A binder at this site had to meet two chemical demands at once: covering exposed isoleucines on the target's strands, and accommodating the charged and polar groups around them, including a loop crowded with carboxylates. The target was an ImmA/IrrE family metallo-endopeptidase from Clostridiaceae, and the binder was a helical minibinder of 89 residues. All structures and effects on binding came from computation, not from experiment.

Target sequence: MFLNTELDELKNSKPEELANEVLKKVFKEEIPSFPIDPFVILDKLNVIYQFKDFKDLEGIYIVPENEDDIAIIGININRPITRQRFTAAHELCHHLKDRMESSICPIDGRQKSPIEKFADRFASELLMPTEYLEKEVKKYEIDGYVSFDDVLNISDVFGVSFESCVFNIAYKLNKISGNIDSKQLKKRISKYKPTKKKE

Starting binder: MDKEKRKKVLAKITRSLLRYLKIKLASEGIDPNDYKALKKLLEKIISDEEKDKDLRKILKKDINKYTDDDDEADKIIDQAIKVALRVLS

The predicted pose of the binder on its target:
């Protein structure tokens, strides 16, 4: 899928640029099918993934032992599917960016290193590409903003958590009204109750 | 076989090996996601000459779609076993 020379050319890319290049390669420049399936991408890259019972980990990335070997990703079986999909996308970034020479993925995975922050931004963009998130937001937008009820619907399209979707719309698109300070936005999210509608 | 195709075959064989182990545990009424049991089963198979031979015969059916070289097939299986042991650790 990617040649090593192509990956070397992407080494200075921002997380969002790397995510968009992956999507272009996977979908051969066609419109992606949403939700994006990071496991299909891992299969195309010949990465082994397995769902394991971890006590304190979301996932692990185990580097190939040499250039003729394949990488391994473990994903915590006990987490919600939206978390598992995010973890798969996060570990995919380590495979692309931090292969044998530049990264040993911490087993802990929870440290806030620049590498881990990069992988989080990559995963968010891969699952919610800004261009397509904006198109989906425009379907609901009233006076430049979407409601939390709208975001709940949008999050289902992308197969992501409600909270992740709120933060991405707020910070990438500036389409959440009111106080979007991180701490205040988390508080607003925790108090949110969906408007009940006929099912 | 070229390097990219060999990695594709290795990934396929590793997945087949892991699936084989899970099916075998399930047939014995053991949780197919019990990674300690999966690892012990694999270790038991590769340490038993007859069971190892049977496993390799099964895996070679898939490998032989890509190569007729039996030594190459055995090397791919050796590597897949190493990958699977790391997965199950």
């Amino acid at each position: 899928m990617f040649l090593n020379t192509e990956l070397d050319e992407l080494k200075n890319s921002k997380p969002e640029e790397l995510a968009n290049e992956v999507l272009k390669k996977v979908f051969k420049e066609e419109i992606p099918s949403f939700p994006i399936d990071p496991f299909v991408i891992l299969d195309k890259l010949n990465v082994i993934y397995q769902f394991k019972d971890f006590k304190d980990l979301e996932g692990i990335y185990i580097v190939p032992e040499n250039e003729d070997d394949i990488a391994i990703i473990g994903i915590n079986i006990n987490r919600p599917i939206t978390r598992q999909r995010f973890t798969a996308a996060h570990e995919l970034c380590h495979h692309l960016k931090d292969r044998m020479e530049s990264s040993i993925c911490p087993i802990d995975g929870r440290q806030k290193s620049p590498i881990e922050k990069f992988a989080d931004r990559f995963a968010s963009e891969l699952l919610m590409p800004t261009e397509y998130l904006e198109k989906e937001v425009k379907k609901y937008e009233i006076d430049g903003y979407v409601s939390f009820d709208d975001v709940l619907n949008i999050s289902d399209v992308f197969g992501v958590s409600f909270e992740s979707c709120v933060f991405n719309i707020a910070y990438k698109l500036n389409k959440i009204s009111g106080n979007i300070d991180s701490k205040q936005l988390k508080k607003r999210i925790s108090k949110y109750k969906p408007t009940k509608k006929k099912e | 076989m070229d390097k990219e195709k060999r990695k594709k075959v290795l990934a396929k064989i590793t997945r087949s090996l892991l699936r084989y182990l899970k099916i075998k545990l399930a047939s014995e009424g053991i949780d197919p996601n019990d990674y300690k049991a999966l690892k012990k089963l694999l270790e038991k198979i590769i340490s038993d000459e007859e069971k190892d031979k049977d496993l390799r015969k099964i895996l070679k059916k898939d490998i032989n779609k890509y190569t007729d070289d039996d030594d190459e097939a055995d090397k791919i299986i050796d590597q897949a076993i190493k990958v699977a042991l790391r997965v199950l650790s």

In the starting model, binder helices 1 and 4 lay against the target's Ile48, Ile70 and Ile72, while helix 2 reached its Gln50 and Lys52. Each mutant was made from the best binder so far, called the reference, and compared with it.

## Mutant 1: R86K

With R86K on the binder, predicted affinity fell sharply relative to the starting design. Arg86, in helix 4, had formed salt bridges with the target's Glu65 and Asp69 and packed against its Glu65 and Ile72. Lysine kept the charge but lacked the broad guanidinium group. The mutant could not be placed reliably, so the cause remained uncertain.

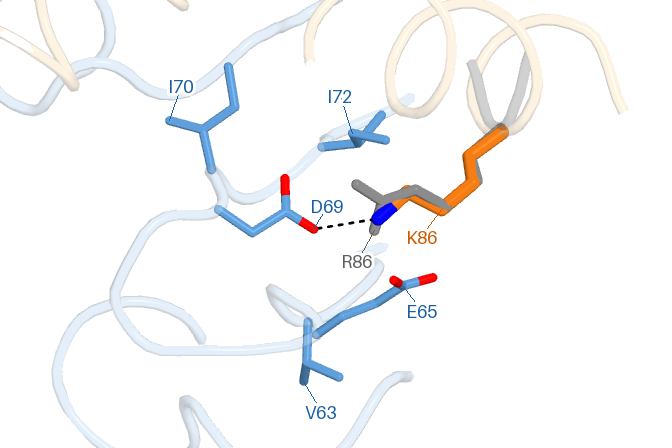
R86K near the target's Glu65, Asp69 and Ile72, with the old side chain gray, the new one orange and target residues blue. These views use one predicted model apiece and draw its polar contacts as dashes; the description keeps to bonds found in a majority of the models.

## Mutant 2: V87A

V87A probably left the binder holding the target more tightly. Val87, in helix 4, had touched the target's Gln50 and Ile72, whereas alanine touched only Ile72. Around Gln50, the binder's Leu88 gained packing, its Leu18 lost packing, and its Lys22 and Tyr35 lost hydrogen bonds. The smaller side chain may have let the helix settle differently. This mutant became the reference.

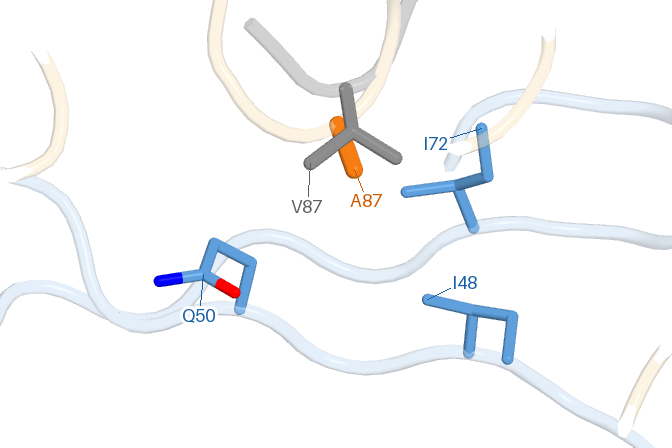
V87A beside the target's Ile48, Gln50 and Ile72.

## Mutant 3: Q79Y+L88Q

Relative to the reference, Q79Y+L88Q made a much poorer predicted binder. Both positions lay in helix 4. Gln79 had hydrogen-bonded to the backbone of the target's Asp68, but tyrosine only grazed the target's Asn66 and Asp68. Gln88 replaced leucine's packing on the target's Gln50 with a hydrogen bond, which evidently did not rescue the pair.

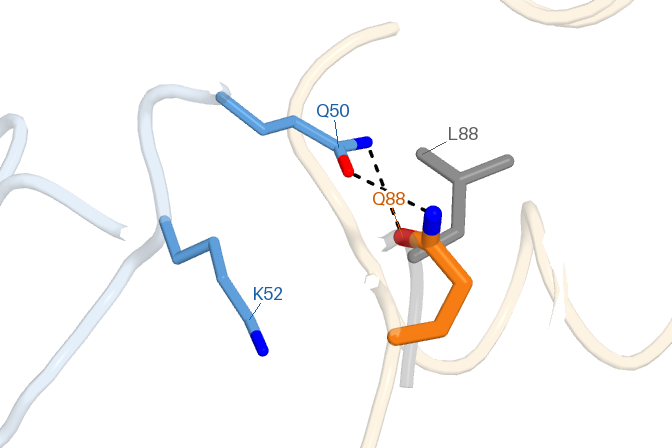
L88Q beside the target's Gln50 and Lys52.

## Mutant 4: L38Q+V83F

According to the model, L38Q+V83F likely weakened binding greatly. Leu38, in helix 2, had only brushed the target's Gln50, while Val83, in helix 4, had rested on its Ile70 and Ile72. No dependable complex emerged. Phenylalanine may have been too bulky for that patch, though its effect was not isolated.

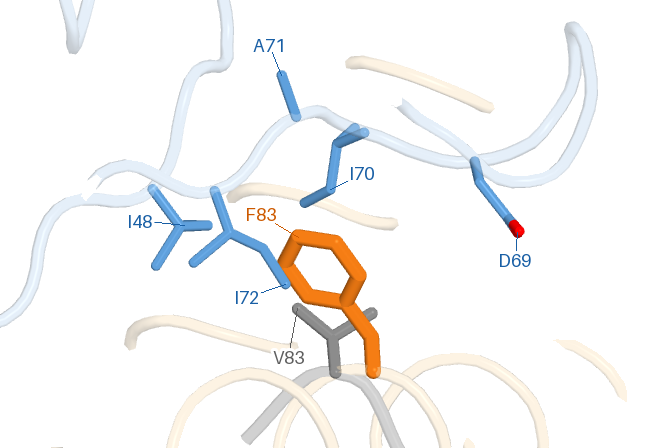
V83F among the target's Ile48, Ile70 and Ile72.

## Mutant 5: L18H+Q79Y

L18H+Q79Y was predicted to be strongly unfavorable for binding. Leu18, in helix 1, had made slight contact with the target's Ile48 and Gln50, and Gln79 had bonded to the target's Asp68 backbone. The mutant's placement was uncertain. Both mutants carrying Tyr79 fared badly, hinting that the ring suited the acidic loop poorly, but each carried a second mutation.

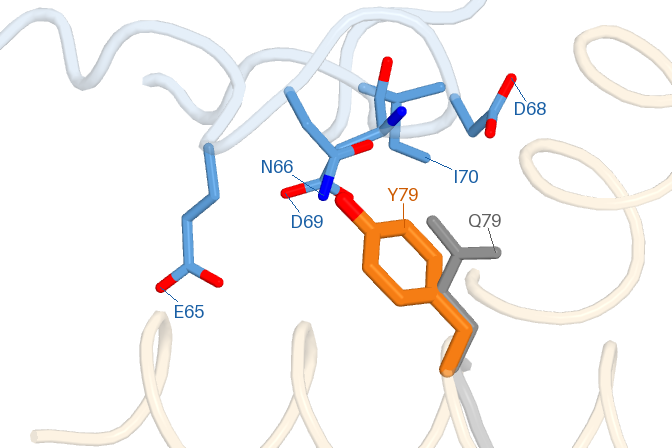
Q79Y, laid onto the earlier design's pose, near the target's Asn66, Asp68 and Asp69.

## Mutant 6: Y35K+L88I

The Y35K+L88I mutant was expected to bind far less tightly than the reference. Tyr35, in helix 2, had lain against the target's Lys52 and Asp53, and Leu88 against its Gln50. The model found no convincing arrangement. A lysine facing the target's Lys52 could have been repelled, and the branching of isoleucine could have altered the packing.

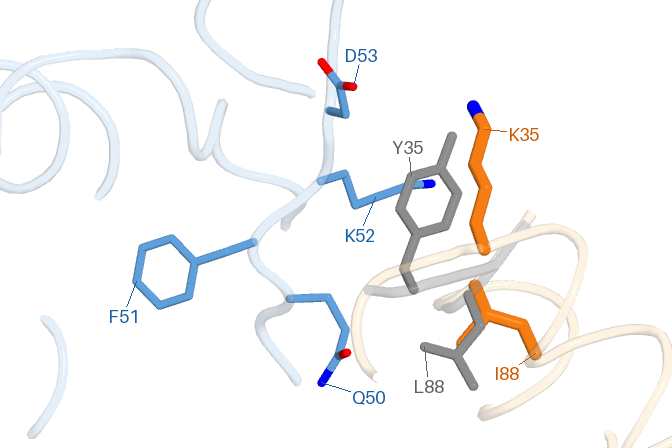
Y35K+L88I near the target's Gln50, Lys52 and Asp53.

## Mutant 7: R15L+S89N

With R15L+S89N, computed affinity dropped steeply. Arg15, in helix 1, had made a salt bridge with the target's Asp43, which leucine could not form. The terminal Ser89 had bonded to the target's Lys52 through its backbone, something asparagine could in principle preserve. This pointed toward the lost charge, although no reliable structure was available to check.

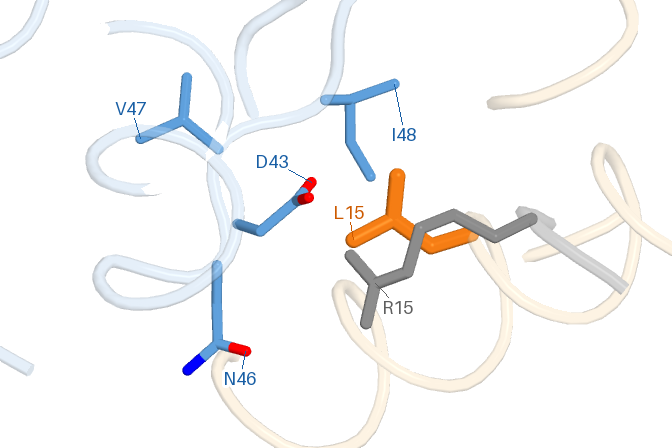
R15L beside the target's Asp43 and Ile48.

## Mutant 8: R15F+L38R

R15F+L38R probably left the binder holding the target far more weakly. Phenylalanine also removed the charge that had paired with the target's Asp43, while arginine added one where Leu38 had skimmed the target's Gln50. The binding mode was unresolved, so neither mutation could be blamed alone.

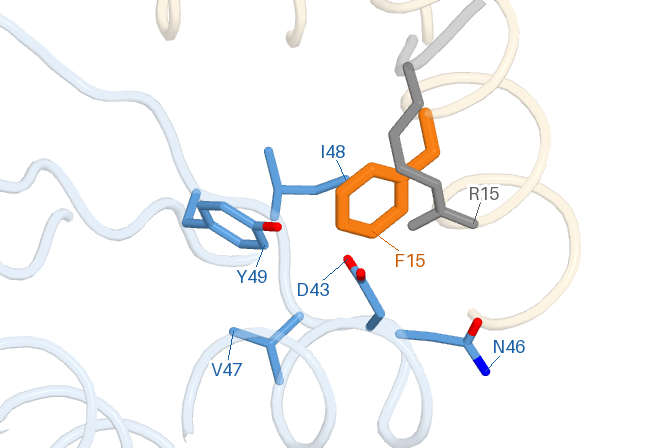
R15F beside the target's Asp43, Ile48 and Tyr49.

## Mutant 9: K7A+L18F

Compared with the reference, K7A+L18F gave a much poorer binder in the model. Lys7, in helix 1, had hydrogen-bonded to the target's Glu67 backbone and packed on its Asp68 and Ile70. Alanine scarcely reached the target's Asn46 and Ile70. The binder's Phe18 gained packing on the target's Gln50, and its Leu10 on Asp69, but its Gln79 lost the bond to Asp68. The new packing apparently could not offset a looser hold on the acidic loop.

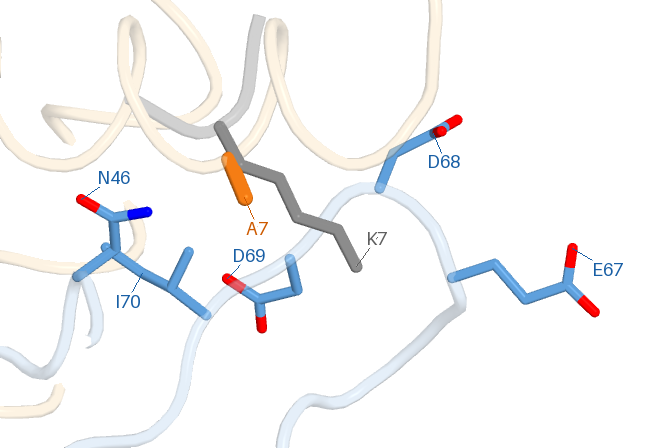
K7A near the target's Glu67, Asp68 and Ile70.

## Mutant 10: R15Q+S89D

The model indicated that R15Q+S89D likely diminished binding severely. Gln15 packed on the target's Ile48 but offered no salt bridge to its Asp43, while Asp89 kept the backbone bond to the target's Lys52. Packing on the target's Gln50 passed from the binder's Leu88 to its Leu18. Every replacement of Arg15 had thus accompanied a large loss, suggesting that its charge mattered, though none was tested alone.

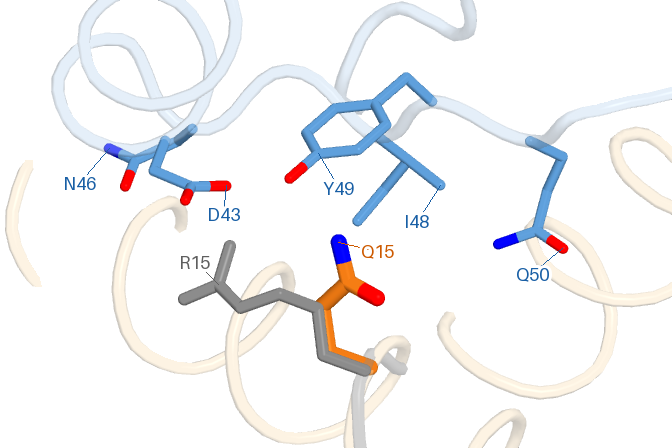
R15Q near the target's Asp43, Ile48 and Gln50.

## Mutant 11: A11L+K82H

A11L+K82H was computed to be highly unfavorable. Ala11, in helix 1, had sat against the target's Asn46, whereas Lys82, in helix 4, had no persistent target contact. The mutant lacked a trustworthy complex. Crowding by leucine was plausible, but an indirect effect of histidine could not be excluded.

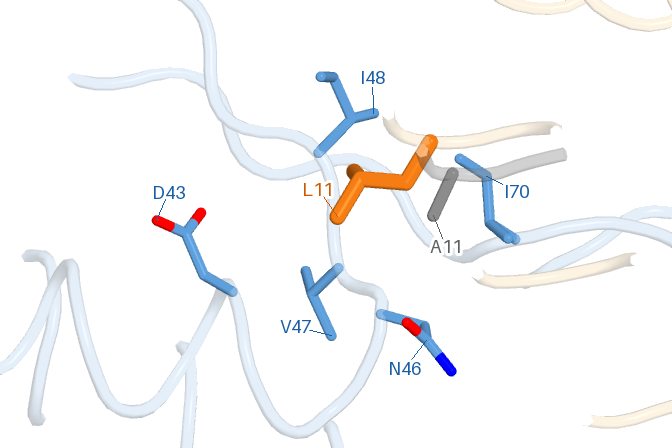
A11L beside the target's Asn46, Ile48 and Ile70.

## Mutant 12: K8E+Y35D

The K8E+Y35D mutant was expected to bind more tightly than the reference. Position 8, in helix 1, only grazed the target's Asn46 with either side chain. At position 35, tyrosine's packing on the target's Lys52 and Asp53 gave way to a salt bridge with Lys52 and a hydrogen bond to Gln50. This charge pairing was the likelier explanation, although the mutations were not separated. Both were carried into the new reference, alongside V87A.

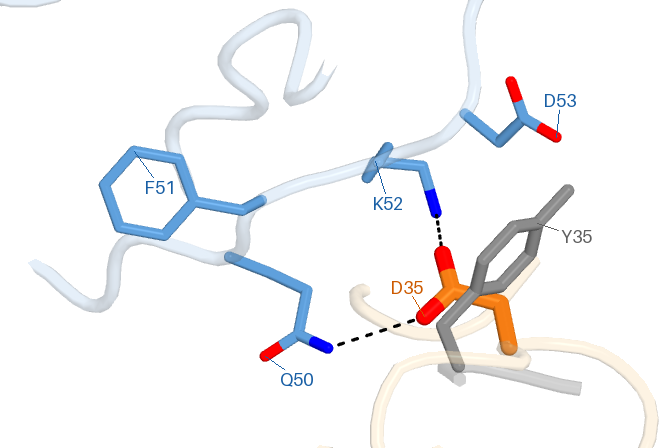
Y35D beside the target's Gln50, Lys52 and Asp53.

## Mutant 13: L38Q+R86K

With L38Q+R86K, predicted affinity decreased relative to the new reference. Gln38 gained a hydrogen bond to the target's Gln50, but the binder's Asp35 lost its own, instead packing on the target's Lys52 and bonding to its Asp53 backbone. Lys86 retained the salt bridges but no longer packed on the target's Glu65, and the binder's Ala87 lost contact with the target's Ile72. The added hydrogen bond looked more like an exchange than a gain.

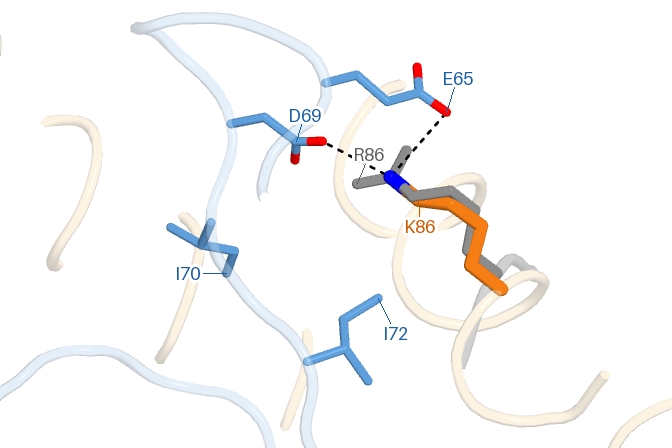
R86K near the target's Glu65, Asp69 and Ile72.

## Mutant 14: K3E+D74E

K3E+D74E probably left the binder with a far weaker hold. Lys3, in helix 1, had packed against the target's Glu67 and formed a salt bridge with it. Glutamate lost these contacts and put a negative charge near the target's Asp68. Position 74, in helix 4, made no lasting contact before or after, making the charge reversal the more likely cause.

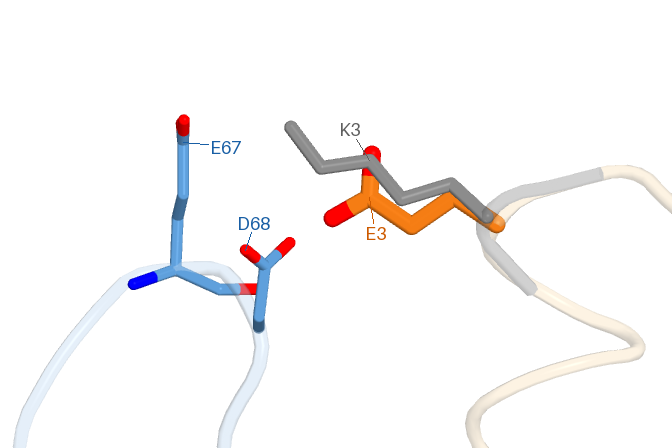
K3E facing the target's Glu67 and Asp68.

## Mutant 15: N64R+Q79A

Relative to the reference, N64R+Q79A made a poorer predicted binder. Position 64, in helix 3, had no steady target contact as either residue. In this reference, Gln79 had hydrogen-bonded to the target's Asp68 backbone and Asp69, whereas alanine hardly reached Asp68. Losing the amide plausibly explained the decline.

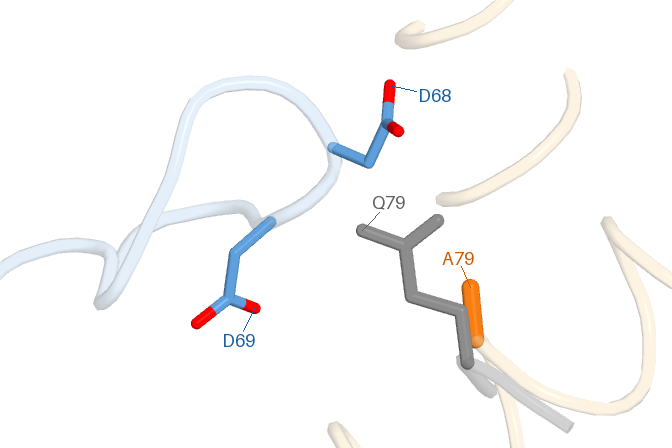
Q79A beside the target's Asp68 and Asp69.

## Mutant 16: K22R+R86K

By the model's account, K22R+R86K likely diminished binding. Lys22, in helix 1, had regained its hydrogen bond to the target's Gln50 in this reference, but arginine made only glancing contact. Lys86 preserved the packing and salt bridges of Arg86, while the binder's Lys3 lost packing on the target's Glu67. Conserving both charges was apparently not enough.

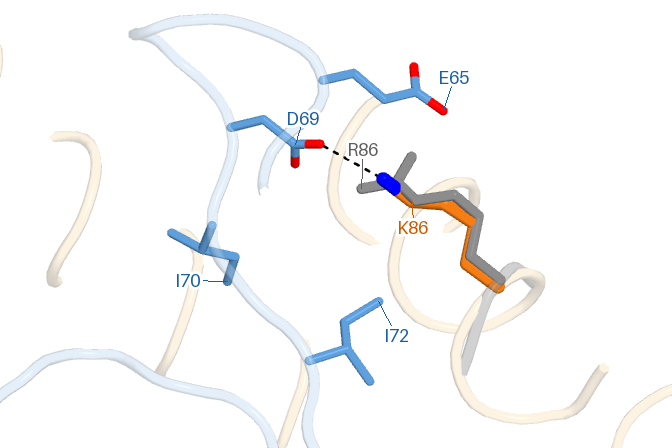
R86K among the target's Glu65, Asp69, Ile70 and Ile72.

## Mutant 17: R86K

R86K by itself was predicted to be unfavorable, though less drastically than in the starting design. Lysine kept the salt bridges to the target's Glu65 and Asp69 and the contact with its Ile72, but lost packing on Glu65. Since Mutant 16 had kept that packing and still declined, a broader inference was that arginine's flat guanidinium engaged the carboxylates better.

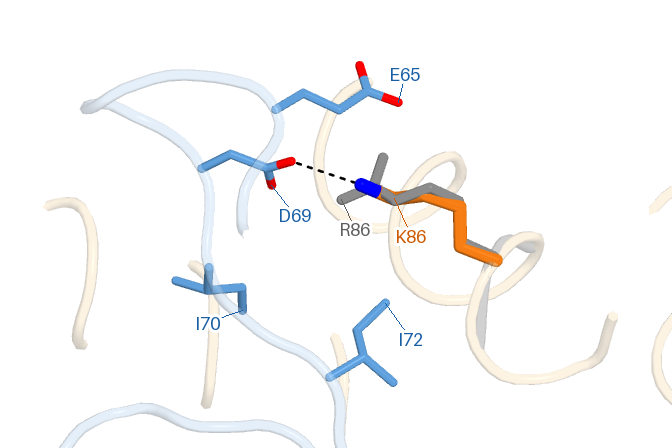
R86K beside the target's Glu65, Asp69 and Ile72.

## What the predictions favored

The best design was Mutant 12, carrying K8E+Y35D+V87A. Its interface was modelled with confidence, and its predicted binding was far better than that of the starting design.

Final binder: MDKEKRKEVLAKITRSLLRYLKIKLASEGIDPNDDKALKKLLEKIISDEEKDKDLRKILKKDINKYTDDDDEADKIIDQAIKVALRALS

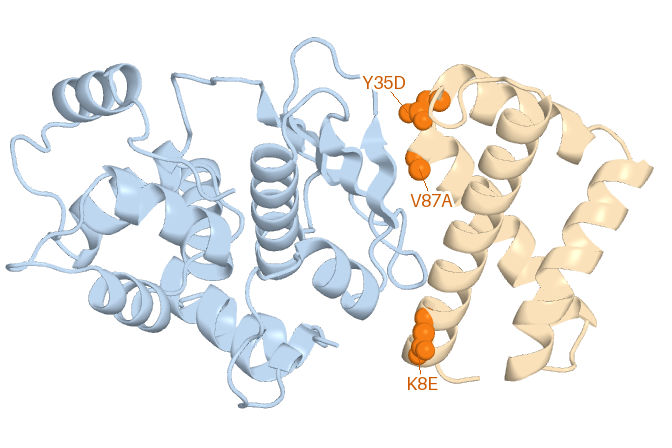
The final complex, with the target pale blue, the binder pale orange and the side chains that differ from the start as orange spheres.

The predictions favored positive charges and hydrogen-bond donors against the target's acidic groups. The binder's Lys3, Lys7, Gln79 and Arg86 held the loop from Glu65 to Asp69, and its Arg15 paired with the target's Asp43. Beside the target's Lys52 and Gln50, the model instead preferred the binder's negatively charged Asp35, with its Lys22 also bonding to Gln50.

Between these polar anchors, modest side chains served well. The binder's Leu10, Thr14, Val83 and Ala87 covered the target's isoleucines, and its Ala11 fitted against the target's Asn46. The predictions argued against lysine at binder position 86 and, less certainly because the mutations came in pairs, against bulk at 11 or 83, an acid at 3, lysine at 35, and loss of the charged or polar groups at 7, 15 and 79.